Client: The target is cytochrome c from Pseudomonadota: MRTFTRTIVTIGSAIALTAGSALSVSADEGDAIKYRKSVMQVNSGNIGGAVAIIKGKVPYKDDLVVFAEGLNSNAMLVPNAFKQKTTGGETQAKPEIWEDAADFQQKIKDFQAATADFLAAAKAGGPEAAGAKLGAVGDSCKGCHEKYRTKKS

The starting minibinder is: SLEELEEEETSYSDVLQAIVAHFPDRRERRAFLLALRADDPDEAARLLLEAQRRYGLDPEEVERQVAHLRGLAEFERTLPYTIVGGDAPADW

This is the structural model for those sequences.
């Protein structure tokens, strides 16, 4: 009785732990690229909504802070969007992202700072104050994309 | 006509439209409203600064509106780098 119980517990426990750990370690490059594109699309959506309000294309002035909050919050996801190096999938991301990582991370910080200033302006002075900060948001995107994204032909 | 432009809901803020109502010259009002309708913030800022020099508009309010318009103009110049295509997925 004692020998049979000990053998069953040892075999079952070792197998379950090994299998669970092995299945959760990495995303394939396709999933990493898809996640990155989703993060960039959310950036684009928040910028687009904010600009429509700032330009007076729609009357929903109170929604401006919601888009500005979404943009700044989503800027915090950009580091993870590039955490996994991708070399073999369909992507415009340049390998310099991971080779010049200190500069790339500084570009992310510049974007995060620009979106924080944009949000603060939207809260304090509404569409006009946010509009004054919009150029710096655009410049932060340009600074990264110009260096680290390939052009489509 | 100026009356038609003033009755239209143009782009940009109600503050900009209220400022243009204080331009004494009908041609200058029309030119400013056309710049807003054309979504041309650089031209609108240029015209506002010209009106300030000629008519002595409130310098603090003009400065705020020019900063707003120039922020939009700079953003528009960055669009090839910021918007990854409205209908296409961002390609990274």
């Amino acid at each position: 009785m004692r020998t049979f119980t000990r053998t069953i517990v040892t075999i079952g426990s070792a197998i379950a732990l090994t299998a669970g750990s092995a299945l959760s370690v990495s995303a394939d490059e396709g999933d990493a690229i898809k996640y990155r594109k989703s993060v960039m699309q959310v950036n684009s959506g928040n910028i687009g909504g904010a600009v429509a309000i700032i330009k007076g294309k729609v009357p929903y002035k109170d929604d401006l802070v919601v888009f500005a909050e979404g943009l700044n919050s989503n800027a915090m996801l950009v580091p993870n969007a590039f955490k996994q190096k991708t070399t073999g999938g369909e992507t415009q991301a340049k390998p310099e992202i991971w080779e010049d990582a200190a500069d790339f991370q500084q570009k992310i910080k510049d974007f995060q700072a620009a979106t924080a200033d944009f949000l603060a302006a939207a809260k304090a002075g509404g569409p006009e104050a946010a509009g004054a900060k919009l150029g710096a948001v655009g410049d932060s995107c340009k600074g990264c994309h110009e260096k680290y994204r390939t052009k489509k032909s | 006509s100026l009356e038609e432009l003033e009755e239209e809901e143009t782009s940009y803020s109600d503050v900009l439209q209220a400022i243009v109502a204080h331009f004494p010259d009908r041609r200058e009002r029309r030119a400013f409203l056309l710049a807003l309708r054309a979504d041309d913030p650089d031209e609108a800022a240029r015209l506002l600064l010209e009106a300030q020099r000629r008519y002595g508009l409130d310098p603090e309010e003009v400065e705020r509106q020019v900063a707003h318009l120039r922020g939009l103009a700079e953003f528009e110049r960055t669009l090839p780098y910021t918007i990854v295509g409205g209908d296409a997925p961002a390609d990274w």

Consultant: Every structure and binding verdict here is a prediction from a modelled interface, not a measurement.

Client: Binder Tyr81 touches target Lys142, His145 and Glu146, while binder Asp91 salt-bridges target Lys152. Does Tyr81→Glu with Asp91→Thr reduce binding?

Consultant: No, predicted binding holds, and the start remains the parent, the design that changes are made on. Glu81 keeps those neighbours and adds a backbone hydrogen bond to target Arg149. Thr91 loses the bridge, which seems dispensable.

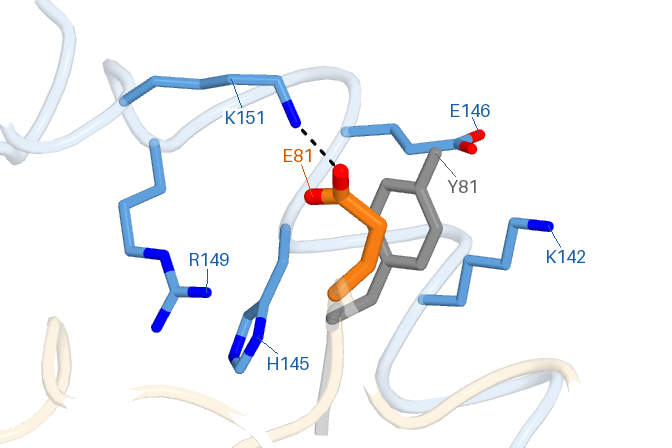
Tyr81→Glu near target Lys142, His145 and Glu146, with the old side chain gray, the new orange and the target blue. Throughout, dashed lines are the polar contacts of just the one model drawn; the discussion ignores those that don't recur across predictions.

Client: Binder Gly71 hydrogen-bonds to target Gly135, backbone to backbone, and binder Leu72 rests on target Ile54 and Lys55. How would you characterise the impact of Gly71→Asp with Leu72→Arg?

Consultant: The modelled bound state is greatly destabilised, with no reliable pose. Crowding where the backbones meet, or charge against Ile54, could be responsible.

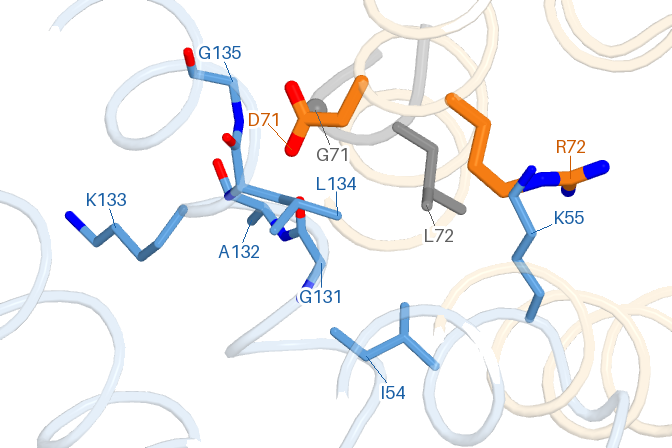
Gly71→Asp and Leu72→Arg, overlaid on the parent's pose, near target Ile54, Lys55 and Gly135.

Client: Binder Glu74 sits near like-charged target Asp139, and binder Thr78 touches target Gly138. Your call on Glu74→Lys with Thr78→Arg: keep, cut, or indifferent?

Consultant: Cut; predicted binding worsens. Both new side chains salt-bridge Asp139, which looks favourable, so the contacts don't explain the loss.

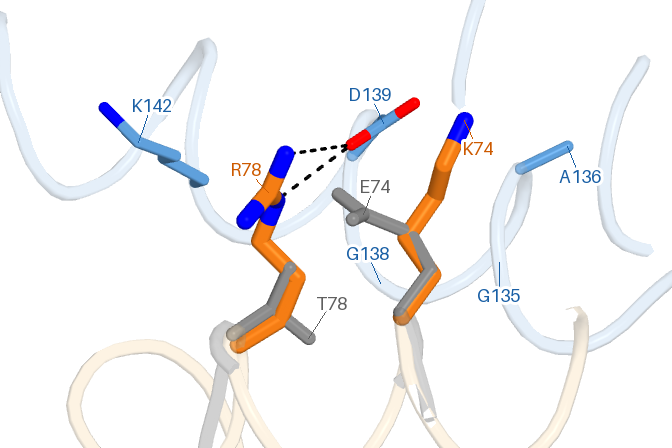
Glu74→Lys and Thr78→Arg beside target Gly138, Asp139 and Lys142.

Client: Binder Phe75 covers target Ile47, Val51, Leu134 and Gly138; binder Tyr81 leans on target Lys142 and Glu146. Label Phe75→Ser with Tyr81→Gly as gain, loss, or neutral.

Consultant: A large predicted loss. Ser75 retains only Leu134, and Gly81 makes no lasting contact. Uncovering the hydrophobic patch probably hurts, though glycine may also loosen the helix.

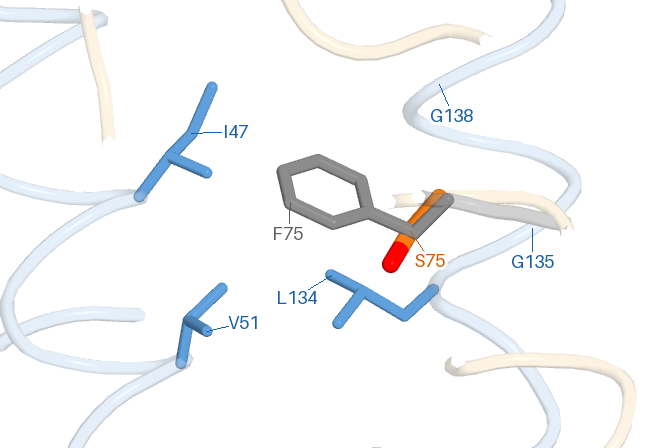
Phe75→Ser facing target Ile47, Val51 and Leu134.

Client: Binder His68 touches target Ile54 and Glu128; binder Ile83 grazes target Ser44. Comment on whether His68→Met with Ile83→Gly favours or disfavours binding.

Consultant: It favours predicted binding, and this mutant becomes the parent. Met68 keeps those partners and adds target Gly131, while Gly83 still grazes Ser44. A nonpolar side chain may fit better beside Ile54, but either change could contribute.

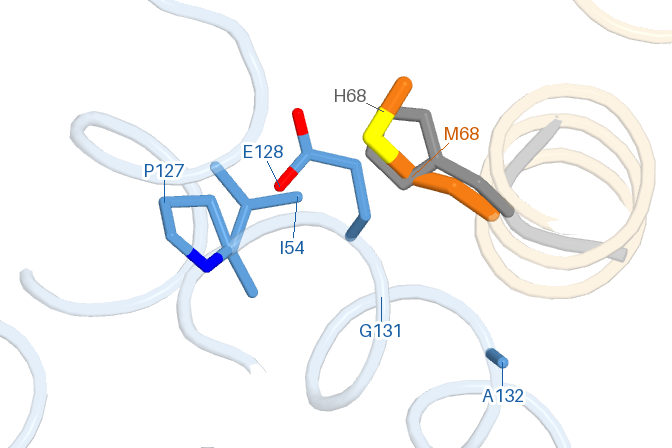
His68→Met among target Ile54, Glu128 and Gly131.

Client: Binder Thr10 has no stable target contact, and binder Gly71 meets target Gly135. Would you keep or drop Thr10→Val with Gly71→Tyr?

Consultant: Drop it; predicted binding suffers badly. No trustworthy pose emerges. I suspect the ring cannot fit between the closely spaced helices.

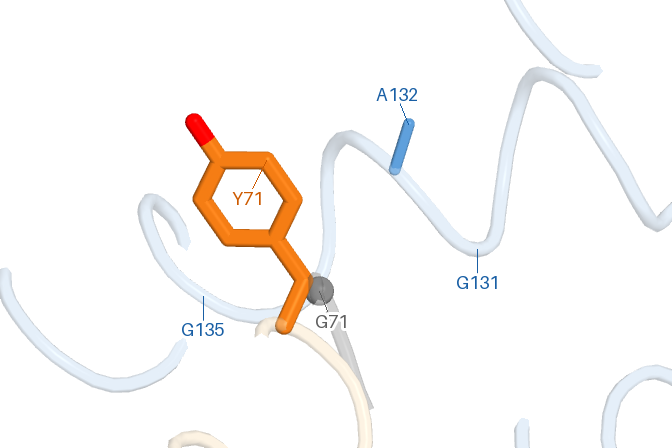
Gly71→Tyr opposite target Gly131, Ala132 and Gly135.

Client: Binder Phe75 covers the hydrophobic patch, and binder Tyr81 contacts target Cys141, Lys142, His145 and Glu146. Does Phe75→Lys with Tyr81→Trp reduce binding?

Consultant: Yes, predicted binding falls sharply, and the pose is uncertain. Burying lysine's charge among nonpolar residues is likely costly, and tryptophan's bulk may add strain.

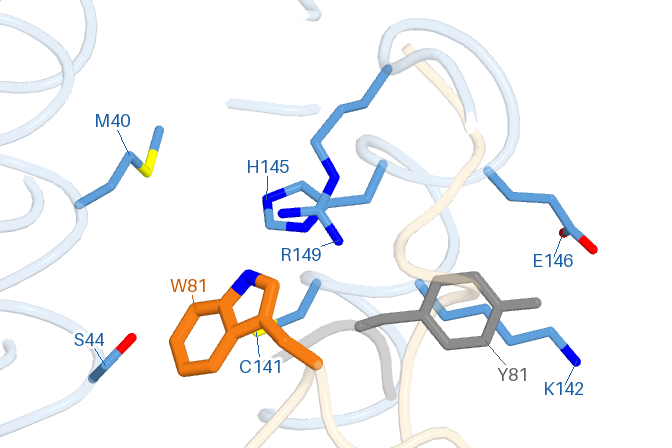
Tyr81→Trp, overlaid on the parent's pose, near target Cys141, Lys142 and His145.

Client: Binder Leu72 touches target Ile54, Lys55 and Leu134. Binder Trp92 fills a pocket including target Met40, Phe82, Ile97 and His145. How do Leu72→Asp and Trp92→Asn affect the bound state?

Consultant: It is predicted to be strongly destabilised, leaving no dependable contacts to read. Aspartate probably suits leucine's largely nonpolar surroundings poorly, though this pair cannot separate that from losing tryptophan.

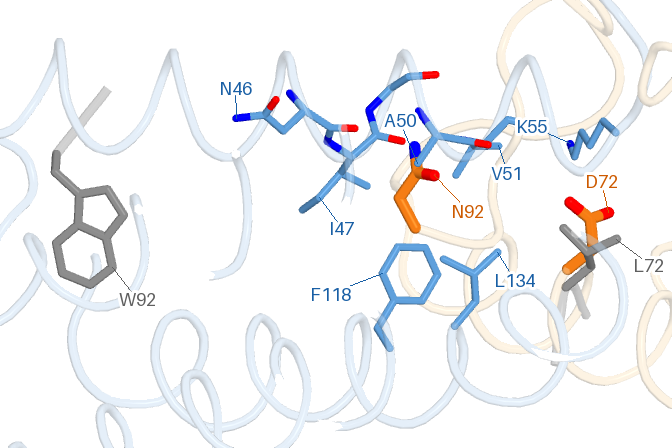
Leu72→Asp and Trp92→Asn, overlaid on the parent's pose, with target Ile47, Val51, Lys55 and Leu134.

Client: Binder Gly71 lies against target Gly135, and binder Thr78 against target Gly138 and Lys142. Keep, cut, or indifferent on Gly71→Thr with Thr78→Ser?

Consultant: Cut; computed binding worsens greatly, and the binder cannot be placed reliably. Aspartate, tyrosine and threonine at 71 all accompany large losses. None comes alone, but their differing chemistry suggests a simple lack of room.

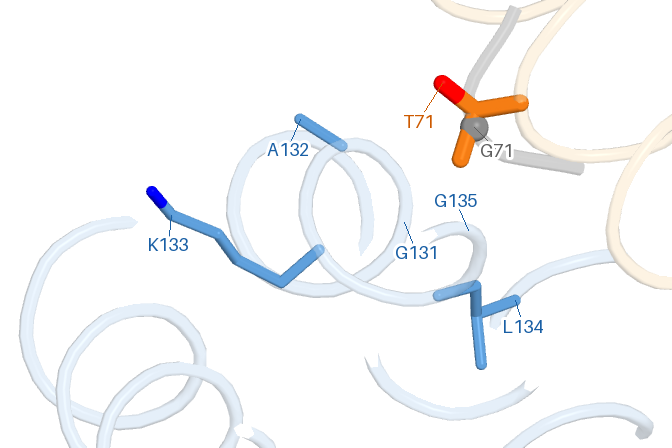
Gly71→Thr opposite target Gly131, Leu134 and Gly135.

Client: Binder Ala67 skims target Gly131 and Ala132; in this parent, binder Asp91 salt-bridges target Lys37. Is Ala67→Ile with Asp91→Glu a gain, a loss, or neutral?

Consultant: A predicted loss. Ile67 presses on Ala132, and Glu91 switches to target Lys152. Binder Met68, Leu72 and Tyr81 each lose some packing, so isoleucine may be nudging the helix away.

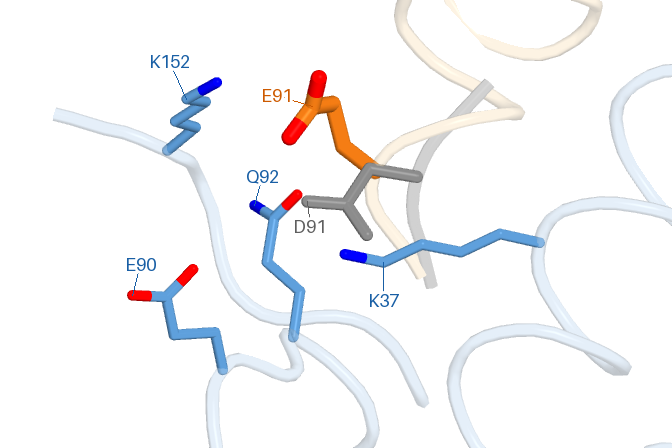
Asp91→Glu near target Lys37 and Lys152.

Client: Binder Tyr12, in a loop, rests on target Lys55 and shares a backbone hydrogen bond with it. Binder Met68 touches target Ile54, Glu128 and Gly131. Does Tyr12→Gly with Met68→Phe favour or disfavour binding?

Consultant: It favours modelled binding, making this the new parent. Phe68 also reaches target Pro127, Gly12 only brushes the target loop around Val58, and binder Arg64 gains a salt bridge to Glu128. Removing tyrosine may let the binder settle better, though the ring at 68 could share the credit.

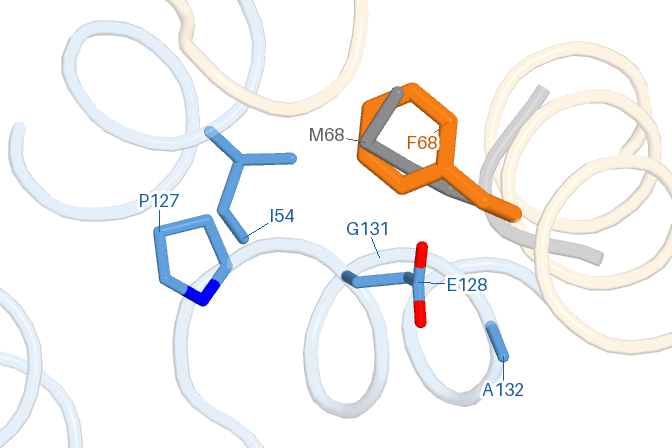
Met68→Phe beside target Ile54, Pro127 and Glu128.

Client: Binder Thr78 contacts target Gly138 and Lys142, and binder Pro89 just reaches target Gln41. Would you keep or drop Thr78→Gln with Pro89→His?

Consultant: Either way; predicted binding doesn't shift, so the parent stays. Gln78 keeps the same partners, and His89 only skims target His145 and Arg149. Probably too little changes at the interface to matter.

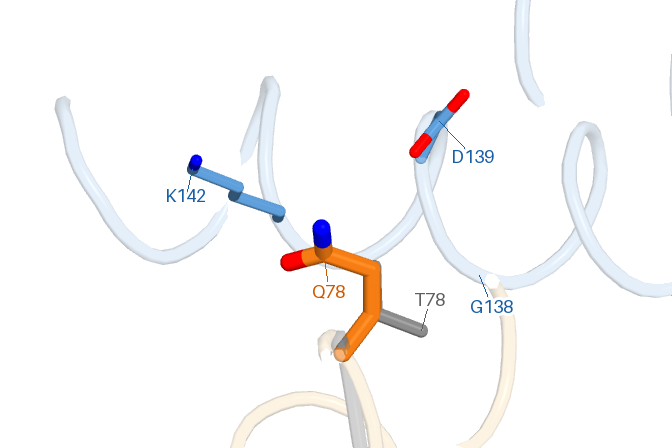
Thr78→Gln near target Gly138, Asp139 and Lys142.

Client: Binder Tyr81 lies along target Cys141 and Lys142 and hydrogen-bonds to His145 and Glu146; binder Trp92 occupies its pocket. Does Tyr81→Thr with Trp92→Thr reduce binding?

Consultant: No, computed binding holds, and the parent is unchanged. Thr81 still touches Lys142, His145 and Glu146, but Thr92 leaves the pocket and merely grazes target Lys37. Tryptophan apparently matters less than its extensive contacts suggest.

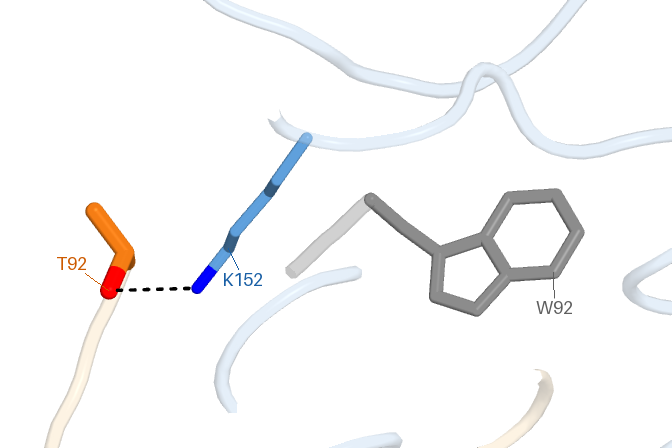
Trp92→Thr, with the parent overlaid on the mutant's pose, near target Lys152.

Client: Binder Gly12 brushes the target loop, and binder Phe68 covers target Ile54, Pro127, Glu128 and Gly131. How would you characterise Gly12→Tyr with Phe68→Gln?

Consultant: The predicted bound state is destabilised. Gln68 loses Ile54 and Pro127, while Tyr12 makes only glancing contact with target Lys55 and Gly56. Polarity at 68, bulk at 12, or both may be responsible.

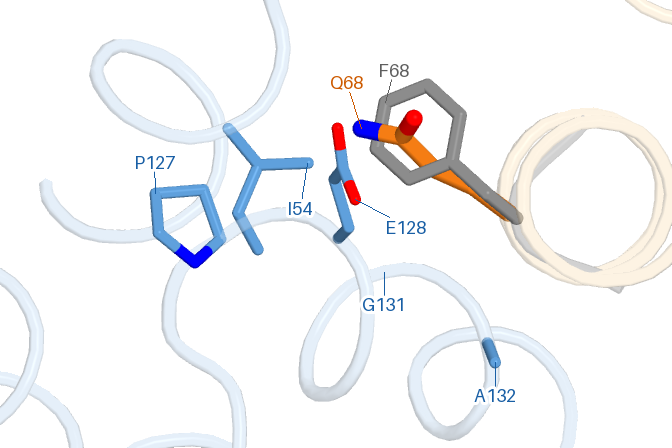
Phe68→Gln among target Ile54, Pro127, Glu128 and Gly131.

Client: Binder Pro41, in a helix, makes no persistent target contact, and Phe68 sits as before. Give me a call on Pro41→Tyr with Phe68→Met.

Consultant: Keep; predicted binding improves, and this mutant takes over as parent. Tyr41 lies against target Lys55. Met68 touches target Glu128 and Gly131, while binder Leu72 regains target Ile54. The added surface against Lys55 plausibly helps, although its effect isn't isolated.

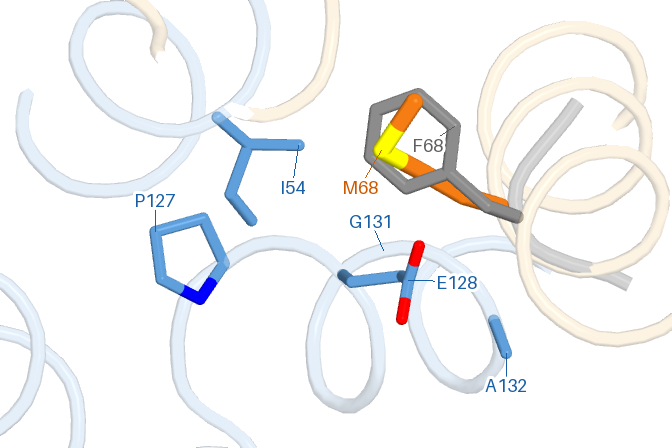
Phe68→Met near target Ile54, Glu128 and Gly131.

Client: Binder Glu74 touches target Gly135 and Asp139, and binder Trp92 fills its pocket. How would you label Glu74→Gln with Trp92→Asn?

Consultant: Neutral for predicted binding; the parent stands. Gln74 replaces the like-charge pairing with a hydrogen bond to Asp139, while Asn92 retains only target Phe82 and His145. The effects might cancel, or both might be small. This also points to Leu72→Asp as the likelier cause of the earlier loss with Asn92.

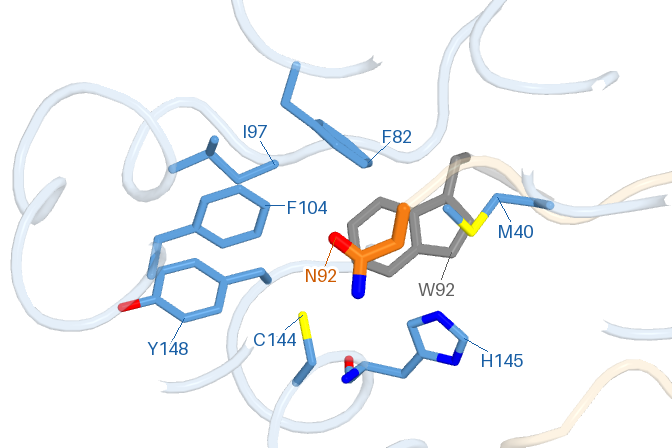
Trp92→Asn, with the parent overlaid on the mutant's pose, near target Met40, Phe82 and His145.

Client: Binder Tyr41 rests on target Lys55, and binder Ala90 lightly touches target Met40 and Arg149. Does Tyr41→Phe with Ala90→Pro favour or disfavour binding?

Consultant: It is predicted to do neither, so the parent remains. Phe41 keeps the Lys55 contact, suggesting the hydroxyl is unnecessary, and Pro90 makes only fleeting contacts.

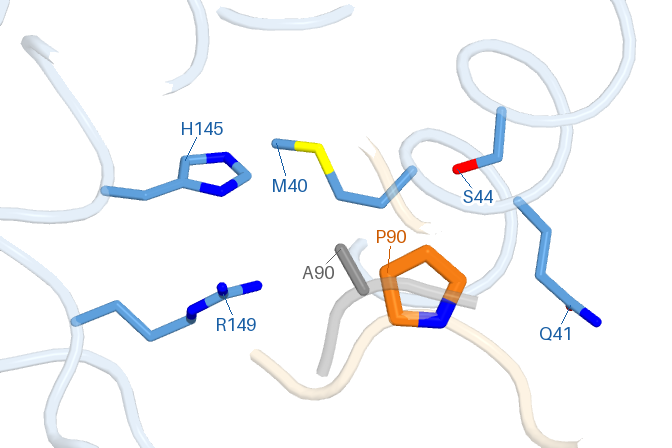
Ala90→Pro near target Met40, Gln41, Ser44 and Arg149.

Client: Binder Gly12 skims target Gly56, Val58 and Pro59; binder Met68 touches target Glu128 and Gly131. Would you keep or drop Gly12→Asn with Met68→Phe?

Consultant: Either way; modelled binding stays about level, and the parent is retained. Asn12 settles on that loop and hydrogen-bonds to the Gly56 backbone. Phe68 adds target Ile54 and Pro127, while binder Leu72 loses target Lys55. Methionine and phenylalanine may serve about equally at 68.

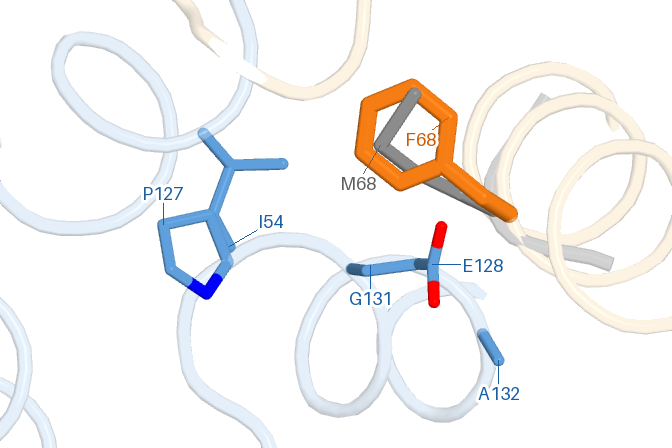
Met68→Phe facing target Ile54, Pro127, Glu128 and Gly131.

Client: Which design is best overall?

Consultant: The current parent, carrying Tyr12→Gly, Pro41→Tyr, His68→Met and Ile83→Gly. Its modelled interface is confident, and its predicted binding is far better than the start's: SLEELEEEETSGSDVLQAIVAHFPDRRERRAFLLALRADDYDEAARLLLEAQRRYGLDPEEVERQVAMLRGLAEFERTLPYTGVGGDAPADW

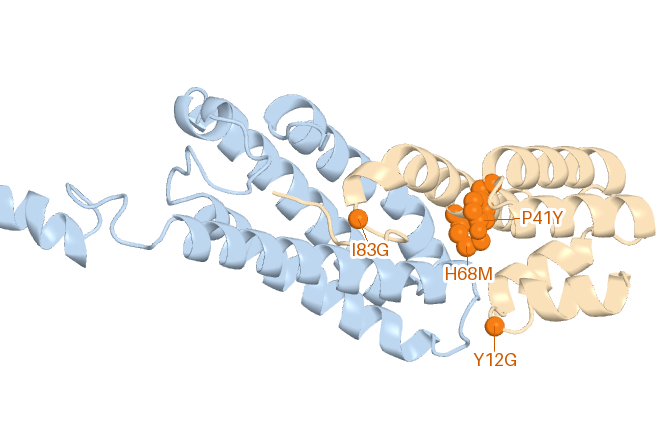
The final complex, with the target pale blue, the binder pale orange and side chains differing from the start as orange spheres.

Client: What does this target want from a binder?

Consultant: The predictions favour a closely seated helix with a nonpolar face, though paired changes make each assignment an inference. Binder Gly71 leaves room at target Gly135, Leu72 covers target Ile54, and Phe75 covers target Ile47, Val51 and Leu134. Around that core, they favour methionine or phenylalanine at binder position 68, an aromatic ring at 41 against target Lys55, and a small residue at 12.

Binder positions 81 and 92 tolerate some smaller polar residues despite their many contacts, and extra salt bridges to target Asp139 bring no predicted reward. The predictions caution against bulk at 67 and polarity at 68, and most strongly against a side chain at 71, charge at 72, or a small polar or charged residue at 75.